# Substitutions in an antibody Fv modelled against GrpE

The target is protein GrpE from Cyanophyceae, possibly a single domain of it: MLNSDRQGIELIRRNFLDLLKQHQIVPISVLEQKFDPECMYALGQQTSDAPPNTVIQEVVRGYRYRDRVLREAQVIVSTDKTR

The starting antibody Fv is: VH: QVQLQESGPGLVKPSETLSLTCTVSGGSISSSRYSWGWIRQPPGKGLEWIGSIFYKNVTQYNPSLKSRVTISVDTSKNQFSLKMNSMTAADTAVYYCARFKLVIILDTGIRRVWVIDYWGQGTLVTVSS VL: QSALTQPPSVSGAPGQRVAISCTGSSADIGGSFIVHWYQQLPRTAPKLLIYGNNKRPSGVPDRFSGSQSGTSASLVITGLQPEDEADYFCQSEDRRSFVQVFGTGTKVTVL

A model of the two together, with the target as the first chain:
């Protein structure tokens, strides 16, 4: 893909995100947050240096419409090293 | 088309470690759409989920068993396994391996959840001296 | 950590309708209670019967149906047949503790 094609795709992506925001559809911020079952679904757990039940990976981005969860984020969360 | 087959010892002594293997045929264990789990059923009783493994090292375990259970995957053999330490008579059960599929549920929004779509035939493990 | 509650047994004559309840101890988060159902014929492994409250996998007869309201779900068998005699388990997930939770099981007897 040429650089001009990448710039065009990025502009389209940004305009789409702006349109979603105009209709109050925003992504759910999950990385490094404490797991919140109100807006997240945990696919499983993995040991890490982060505190237990911290989101260490976003697998699928979630979205809110106003104050309602439109799609849950799918995440992998930390578990303690002792298991 | 996918088939799951448990293998391992049918008799385990108290305090020893149970080791079971599930061989997957008719599909790849490496898929990012599936997780692989173990469920047990004491004779004449209900079902208890033990734990599951997703893709690589992403696991979930029943908290009541977590301290003595390890589930792992061997992709080269298309197998996953269960290790359960410190077995007691209360652990006597039929052990099933299972495939969990991530399915889409349209409710008040879009949700994706694990559901068991294939079970192995089960293997009886008796814990006795 | 709590099991889903089911009646221990239900019975019906061939052709009749039976219903099996599945009651949770806590509401699911971010939506309705999501329940799956498994049929376990005698001396066999369980088999997926209904998923996502009311969806039938291919090969499951339409005399099996599911529904959900609040923290309760129901499996209904219409036109009861002798081969429906089995144990039935519901299953859901405790999303706070990441636990897959099974119901206590219901034996269906065909009279």
């Amino acid at each position: 893909m040429l650089n001009s094609d990448r710039q065009g795709i990025e502009l389209i992506r940004r305009n789409f995100l702006d349109l979603l925001k105009q209709h109050q559809i925003v992504p759910i911020s999950v990385l490094e947050q404490k797991f919140d079952p109100e807006c997240m679904y945990a696919l499983g757990q993995q040991t890490s240096d982060a505190p237990p039940n911290t989101v260490i990976q976003e697998v699928v981005r979630g979205y809110r419409y106003r104050d309602r969860v439109l799609r849950e984020a799918q995440v992998i969360v930390s578990t303690d090293k002792t298991r | 088309q996918v088939q799951l087959q448990e293998s391992g010892p049918g008799l385990v002594k108290p305090s020893e470690t149970l080791s079971l293997t599930c061989t997957v045929s008719g599909g790849s264990i490496s898929s990012s759409r599936y997780s692989w789990g173990w469920i047990r059923q004491p004779p004449g009783k209900g079902l208890e989920w033990i734990g599951s493994i997703f893709y690589k090292n992403v696991t979930q375990y029943n908290p009541s068993l977590k301290s003595r259970v390890t589930i792992s995957v061997d992709t080269s053999k298309n197998q996953f396994s269960l290790k359960m330490n410190s077995m007691t008579a209360a652990d006597t059960a039929v052990y099933y391996c299972a495939r969990f599929k991530l399915v889409i549920i349209l409710d008040t929004g879009i949700r994706r959840v694990w559901v068991i779509d294939y079970w192995g035939q089960g293997t009886l493990v008796t814990v006795s001296s | 950590q709590s099991a889903l509650t089911q009646p221990p047994s239900v019975s019906g004559a061939p052709g009749q309708r039976v219903a099996i309840s599945c009651t949770g101890s806590s509401a699911d988060i971010g939506g309705s209670f999501i329940v799956h159902w498994y049929q376990q014929l005698p001396r066999t492994a369980p088999k997926l019967l209904i998923y996502g409250n009311n969806k039938r996998p291919s090969g499951v007869p339409d005399r099996f149906s599911g529904s959900q309201s609040g923290t309760s779900a129901s499996l209904v068998i219409t036109g009861l047949q002798p081969e429906d005699e089995a144990d039935y388990f519901c299953q859901s997930e405790d999303r706070r503790s990441f636990v897959q939770v099974f119901g206590t099981g219901t034996k269906v007897t065909v009279l």

The site spans target strand residues Tyr41, Ala42, Val69 to Arg71, Gln74, Ile76 and Val77, along with loop residues including Phe35, Pro37, Glu38, Leu43 to Gln46, Glu72, Thr79 and Arg83. Numbering is sequential along each chain, not by an antibody scheme. None of these antibodies has been made or assayed, so every structure and outcome is computed. Each variant is built on the running best and compared with it.

## Variant 1

What follows from heavy-chain p.Phe54Val and p.Thr59Val with light-chain p.Ile29Val?

The variant ranks far worse. Originally, heavy-chain Phe54 rests on target Leu43, heavy-chain Thr59 pairs backbones with target Gln45, and light-chain Ile29 lies against target Pro37 and Glu38. The variant cannot be placed reliably on the target. Shortening two hydrophobic side chains may cost packing, but no single substitution can be blamed.

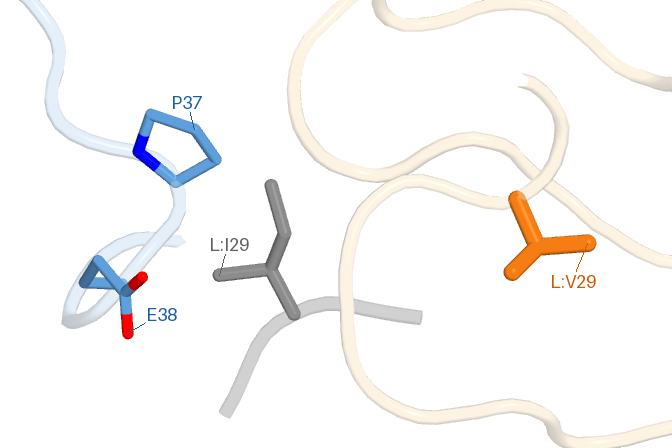
Light-chain p.Ile29Val, overlaid on the earlier pose near target Pro37 and Glu38, with the old side chain gray, the new one orange and target residues blue. Throughout, dashed lines are the polar contacts of just the one model drawn; the discussion ignores those that don't recur across predictions.

## Variant 2

How do heavy-chain p.Asn57Gln and p.Tyr61Asp fare with light-chain p.Phe98Trp?

Predicted binding is weaker. Heavy-chain Tyr61 packs and hydrogen-bonds with target Arg83, whereas the shorter Asp makes no lasting contact despite its complementary charge. Heavy-chain 57 stays peripheral, and light-chain Trp98 keeps the same target partners: Phe35, Ala42, Gln45 and Val77. Elsewhere, heavy-chain Trp114 loses its hydrogen bond to the target Leu43 backbone. Either loss could contribute.

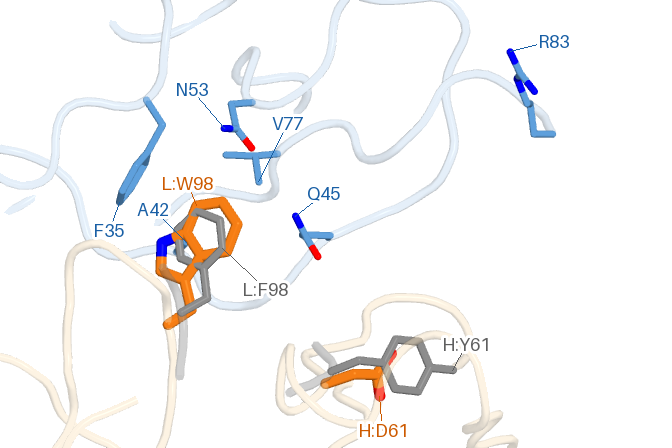
Light-chain p.Phe98Trp and heavy-chain p.Tyr61Asp, with target Phe35, Ala42, Gln45, Val77 and Arg83.

## Variant 3

What do light-chain p.Gly31Val and p.Phe98Ile do together?

Predicted affinity is higher, and both are carried forward. Light-chain Val31 reaches target Pro37 and Glu38 where glycine had no stable contact, although light-chain Ile29 lets go of Pro37. Light-chain Ile98 retains all of phenylalanine's partners, so that patch apparently does not require a ring. The gain may come from the added packing, the changed fit, or both.

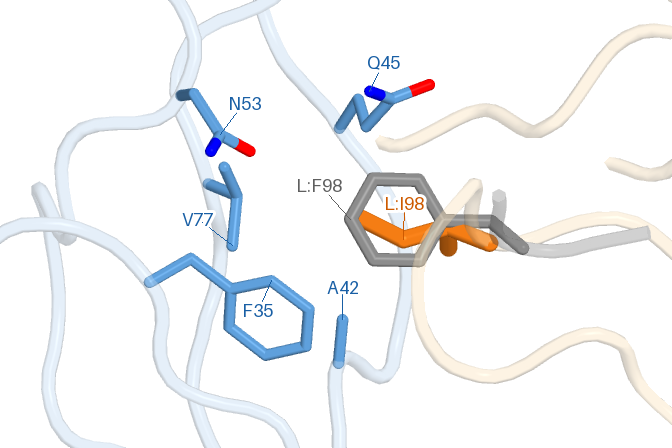
Light-chain p.Phe98Ile among target Phe35, Ala42, Gln45 and Val77.

## Variant 4

What is the effect of heavy-chain p.Gln60Leu?

Predicted binding is about the same, so the running best stands. In CDR-H2, Gln60 only brushes target Ala42 to Gly44, while leucine settles against Gly44 and Gln45. However, light-chain Ile98 loses contact with target Gln45 and Val77, suggesting that one gain is traded for a neighbouring loss.

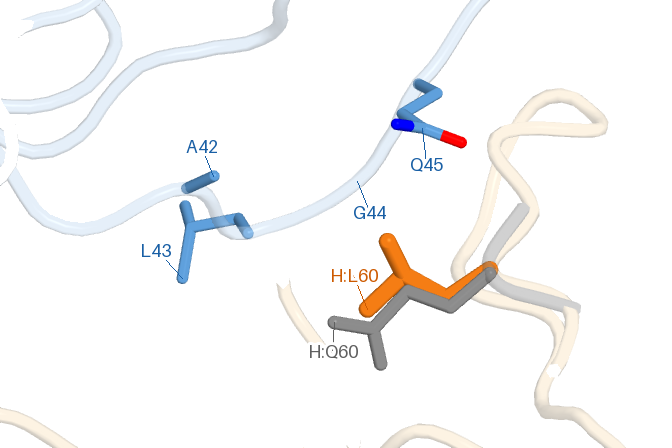
Heavy-chain p.Gln60Leu beside target Ala42, Leu43, Gly44 and Gln45.

## Variant 5

How does heavy-chain p.Arg112Ser compare?

It ranks better and becomes the running best. In CDR-H3, Arg112 packs against target Gln74 but brings its positive charge close to target Arg71. Serine hydrogen-bonds to Gln74, touches target Tyr41 and makes a backbone hydrogen bond to target Glu72. Relieved repulsion and new polar contacts probably outweigh the losses, which include heavy-chain Val113 packing on Tyr41.

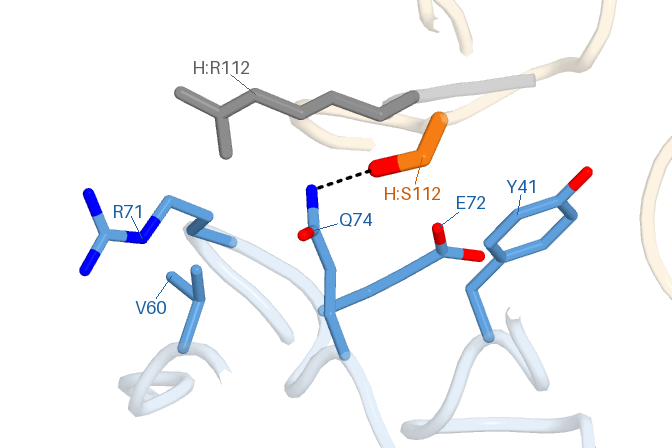
Heavy-chain p.Arg112Ser with target Tyr41, Arg71, Glu72 and Gln74.

## Variant 6

What happens with heavy-chain p.Thr59Pro?

This substitution is expected to hurt binding. A backbone hydrogen bond to target Gln45 survives, and new bonds reach target Gln46 and Arg83. Yet heavy-chain Trp114 loses its bond to the target Leu43 backbone, and light-chain Ile98 leaves target Val77. Proline restricts the backbone and lacks an amide hydrogen, which may subtly disturb the fit.

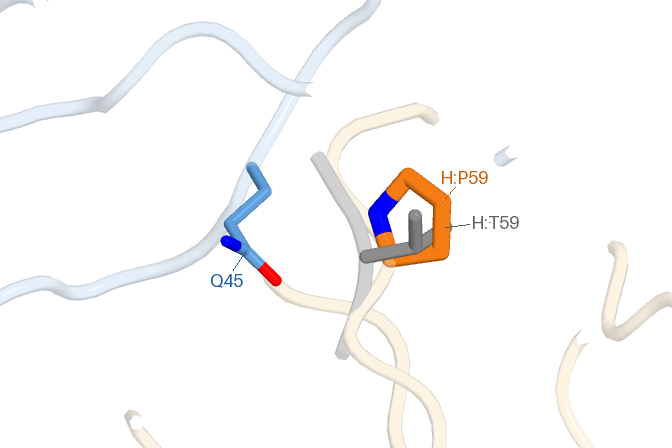
Heavy-chain p.Thr59Pro next to target Gln45.

## Variant 7

Where do heavy-chain p.Val113Met and p.Trp114Val with light-chain p.Arg95Trp leave the design?

Predicted binding is far weaker. Heavy-chain Trp114 packs and hydrogen-bonds with both target Tyr41 and Leu43, while valine keeps only the Tyr41 packing. Light-chain 95 gives up Tyr41 and a salt bridge with target Glu72 to lie on target Phe35. Heavy-chain 113 remains marginal. The pose shifts and heavy-chain Thr59 unpairs from target Gln45, plausibly because two anchors disappear together.

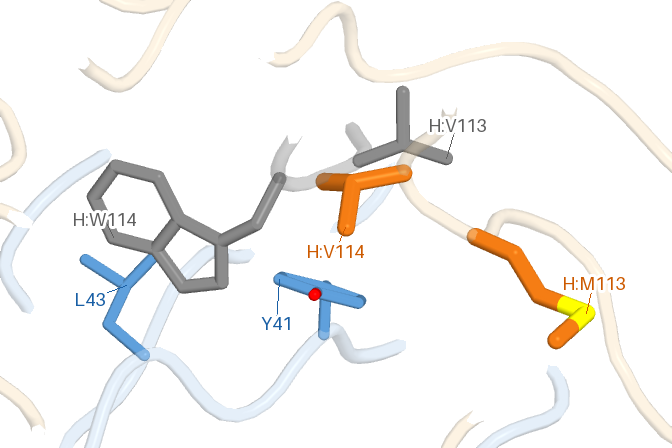
Heavy-chain p.Trp114Val and p.Val113Met beside target Tyr41 and Leu43.

## Variant 8

How does heavy-chain p.Ile104Val perform with light-chain p.Arg96Phe and p.Ile98Leu?

The combination ranks worse. Heavy-chain 104 loses its faint contact with target Gln74, and light-chain 96 stays on target Pro37. Light-chain Leu98 misses target Val77, perhaps because it branches differently from isoleucine. That contact also disappears in variant 4 without a penalty, so these changes do not fully explain the result.

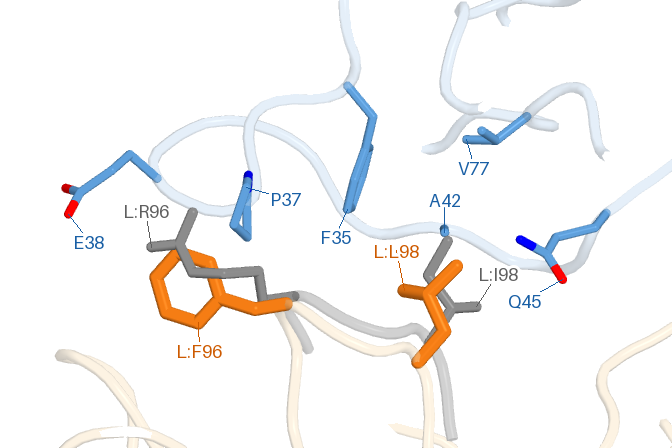
Light-chain p.Ile98Leu and p.Arg96Phe, with target Phe35, Pro37, Ala42, Gln45 and Val77.

## Variant 9

What does heavy-chain p.Gln60His change?

Predicted affinity is lower. In the current running best, Gln60 packs on target Gly44 and hydrogen-bonds to the target Leu43 backbone. Histidine keeps only the packing, though heavy-chain Val58 gains contact with target Gln46. Since leucine was tolerated on an earlier background, the trouble may be the ring's rigid shape as much as the missing bond.

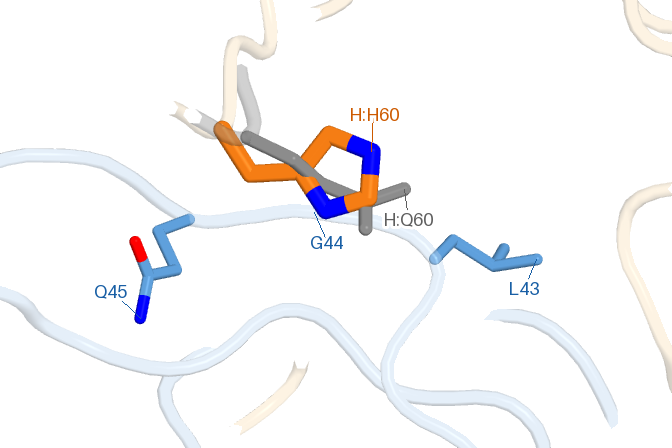
Heavy-chain p.Gln60His near target Leu43, Gly44 and Gln45.

## Variant 10

What comes of heavy-chain p.Phe54Leu and p.Leu102Met with light-chain p.Glu93Ile?

The variant ranks far worse. Heavy-chain 54 still meets target Leu43, but heavy-chain 102 moves from Leu43 to target Tyr41. Light-chain Ile93 packs on Tyr41 without glutamate's hydrogen bond. Heavy-chain Ile110 and Trp114 also lose bonds to the target backbone at Glu72 and Leu43, respectively. With so much disturbed, the cause cannot be singled out.

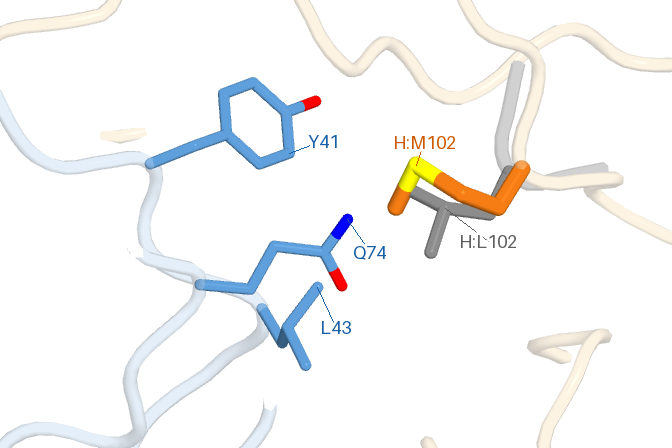
Heavy-chain p.Leu102Met with target Tyr41, Leu43 and Gln74.

## Variant 11

How do heavy-chain p.Phe54Met and light-chain p.Arg95Tyr fare?

Predicted affinity is much lower, and no dependable bound arrangement emerges. A flexible methionine replaces the ring on target Leu43, while a neutral tyrosine replaces the arginine that rests on target Tyr41 and pairs with Glu72. Either could undermine the interface.

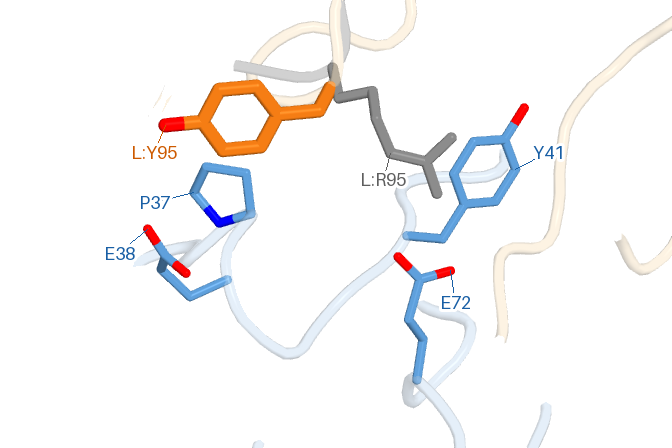
Light-chain p.Arg95Tyr, overlaid on the earlier pose, with target Pro37, Glu38, Tyr41 and Glu72.

## Variant 12

What results from heavy-chain p.Phe54Tyr and p.Asn57Val?

The rank is essentially unchanged, and neither is kept. Heavy-chain Tyr54 preserves an aromatic ring against target Leu43. Heavy-chain Val57 packs on target Gln46, which asparagine only grazes, but brings no evident net benefit. Position 54 seems able to accommodate an added hydroxyl.

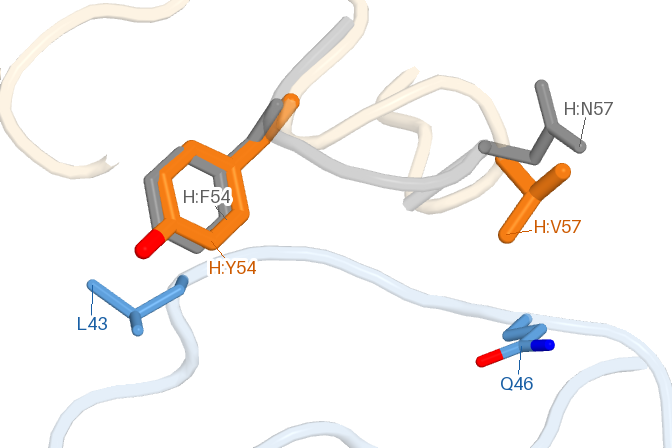
Heavy-chain p.Asn57Val and p.Phe54Tyr beside target Gln46 and Leu43.

## Variant 13

What does light-chain p.Arg95Tyr do alone?

Predicted binding is weaker. Tyrosine still packs on target Tyr41 but cannot form the salt bridge with target Glu72, and heavy-chain Ile110 loses its backbone pairing with that same residue. The positive charge therefore appears useful. Variant 11 falls further from the same running best, implying that heavy-chain p.Phe54Met adds harm there.

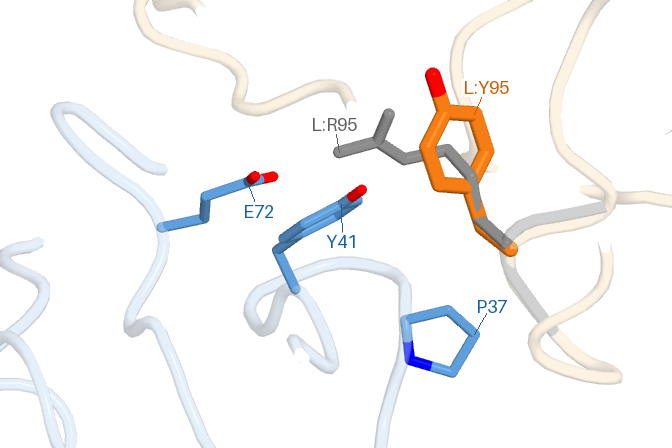
Light-chain p.Arg95Tyr with target Pro37, Tyr41 and Glu72.

## Variant 14

What is the effect of light-chain p.Glu93Ala?

It is expected to hurt binding severely. In CDR-L3, Glu93 both packs and hydrogen-bonds with target Tyr41, whereas alanine hardly reaches it. Isoleucine kept the packing in variant 10, which also fell sharply, albeit with other substitutions. Both results fit a need for a hydrogen-bond partner for the tyrosine.

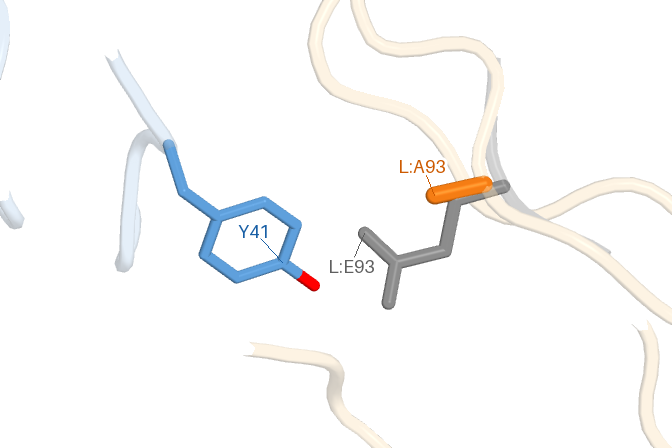
Light-chain p.Glu93Ala beside target Tyr41.

## Variant 15

How do heavy-chain p.Phe100Leu, p.Ile104Glu and p.Val113Ser compare?

Predicted binding is stronger, and all three join the running best. Heavy-chain Ile104 only skims target Gln74, while glutamate hydrogen-bonds to it and forms a salt bridge with target Arg71. Heavy-chain 100 stays out of steady contact, and 113 remains at the edge of target Tyr41. Heavy-chain Leu102 gains packing on Tyr41 as Gln60 loses it on target Gly44. The new charge pair is a plausible contributor, but is not tested alone.

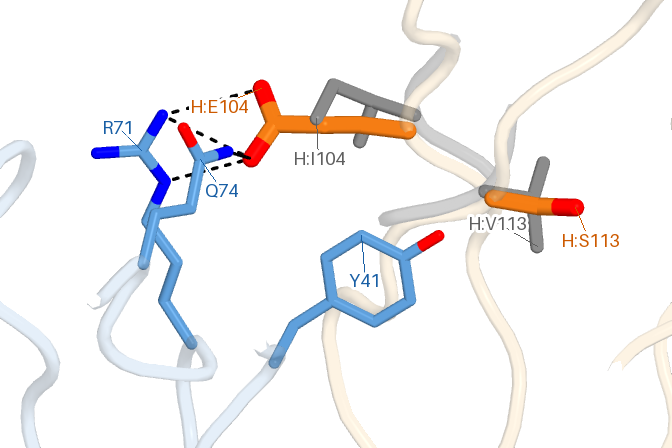
Heavy-chain p.Ile104Glu and p.Val113Ser with target Tyr41, Arg71 and Gln74.

## Variant 16

What happens with light-chain p.Glu93Asp?

Predicted affinity holds roughly steady, so glutamate stays. Aspartate retains the packing and hydrogen bond with target Tyr41. Nearby, heavy-chain Gln60 gains a bond to the target Ala42 backbone, and light-chain Ile98 touches target Gly44. Set against the alanine result, this suggests that the carboxylate matters more than its exact reach.

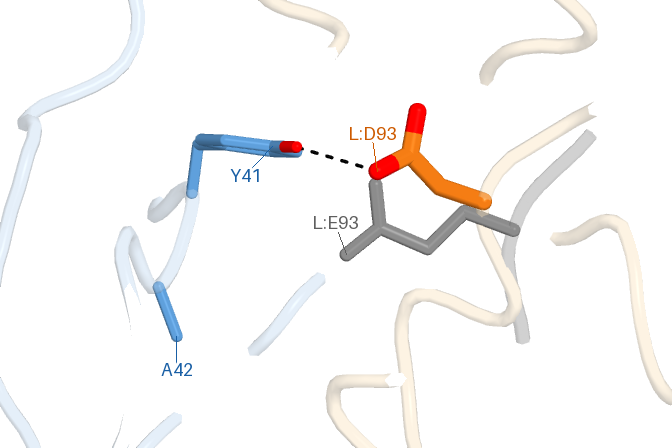
Light-chain p.Glu93Asp near target Tyr41 and Ala42.

## Variant 17

What follows from heavy-chain p.Thr59Tyr and p.Glu104Tyr with light-chain p.Ile98Tyr?

The variant ranks far worse. Heavy-chain Tyr59 keeps the backbone pairing with target Gln45 and reaches target Thr79, but lacks threonine's additional bond to Gln45. Light-chain Tyr98 keeps its packing and adds a bond to target Asn53. Heavy-chain Tyr104 forfeits the bonds to target Arg71 and Gln74. Heavy-chain Arg111 also loses its salt bridge with target Glu72, and Trp114 its bond to target Leu43. The lost polar contacts probably outweigh what the rings add.

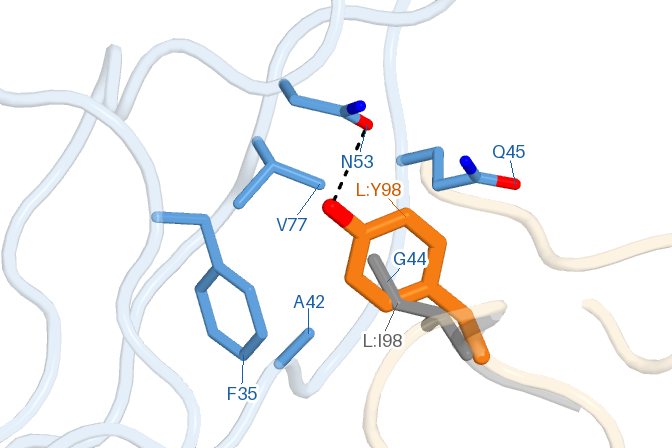
Light-chain p.Ile98Tyr among target Phe35, Ala42, Gln45, Asn53 and Val77.

## The resulting design

Variant 15 is the overall best, ranking far better than the start with a confidently modelled interface. It carries heavy-chain p.Phe100Leu, p.Ile104Glu, p.Arg112Ser and p.Val113Ser, plus light-chain p.Gly31Val and p.Phe98Ile.

Its sequence is: VH: QVQLQESGPGLVKPSETLSLTCTVSGGSISSSRYSWGWIRQPPGKGLEWIGSIFYKNVTQYNPSLKSRVTISVDTSKNQFSLKMNSMTAADTAVYYCARLKLVEILDTGIRSSWVIDYWGQGTLVTVSS VL: QSALTQPPSVSGAPGQRVAISCTGSSADIGVSFIVHWYQQLPRTAPKLLIYGNNKRPSGVPDRFSGSQSGTSASLVITGLQPEDEADYFCQSEDRRSIVQVFGTGTKVTVL

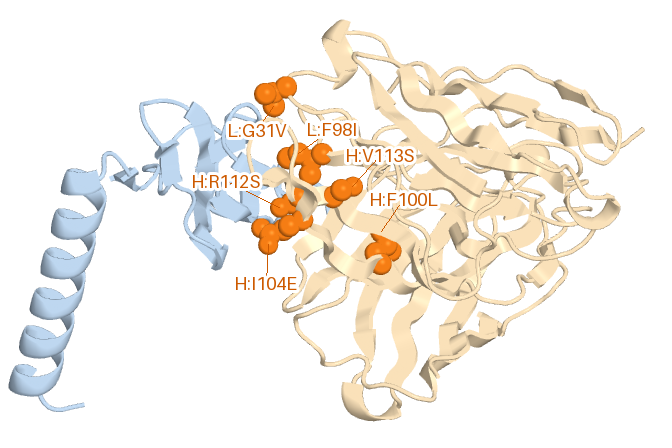
The whole final complex, with the target pale blue, the binder pale orange and side chains that differ from the start as orange spheres.

## What this target wants from a binder

Around target Tyr41 and Leu43, the predictions favor a carboxylate at light-chain 93, either Glu or Asp, and hydrophobic cover from heavy-chain Trp114, Leu102 and an aromatic residue at 54. The evidence for Trp114 and Leu102 comes from contacts and combined substitutions.

At target Arg71, Glu72 and Gln74, they favor matched charges and hydrogen bonds: light-chain Arg95 and heavy-chain Arg111 facing Glu72, heavy-chain Glu104 facing Arg71, and a small polar Ser at heavy-chain 112. Heavy-chain Thr59 and Ile110 pair with the target backbone. Light-chain Val31 and Ile98, which succeed as a pair, supply compact packing at target Glu38 and the Phe35 patch, respectively.

The predictions argue against positive charge beside target Arg71, losing the light-chain 93 carboxylate or the light-chain 95 charge, proline at heavy-chain 59 and histidine at heavy-chain 60. Added packing alone does not reliably improve predicted binding, especially when it comes at the expense of a salt bridge or hydrogen bond.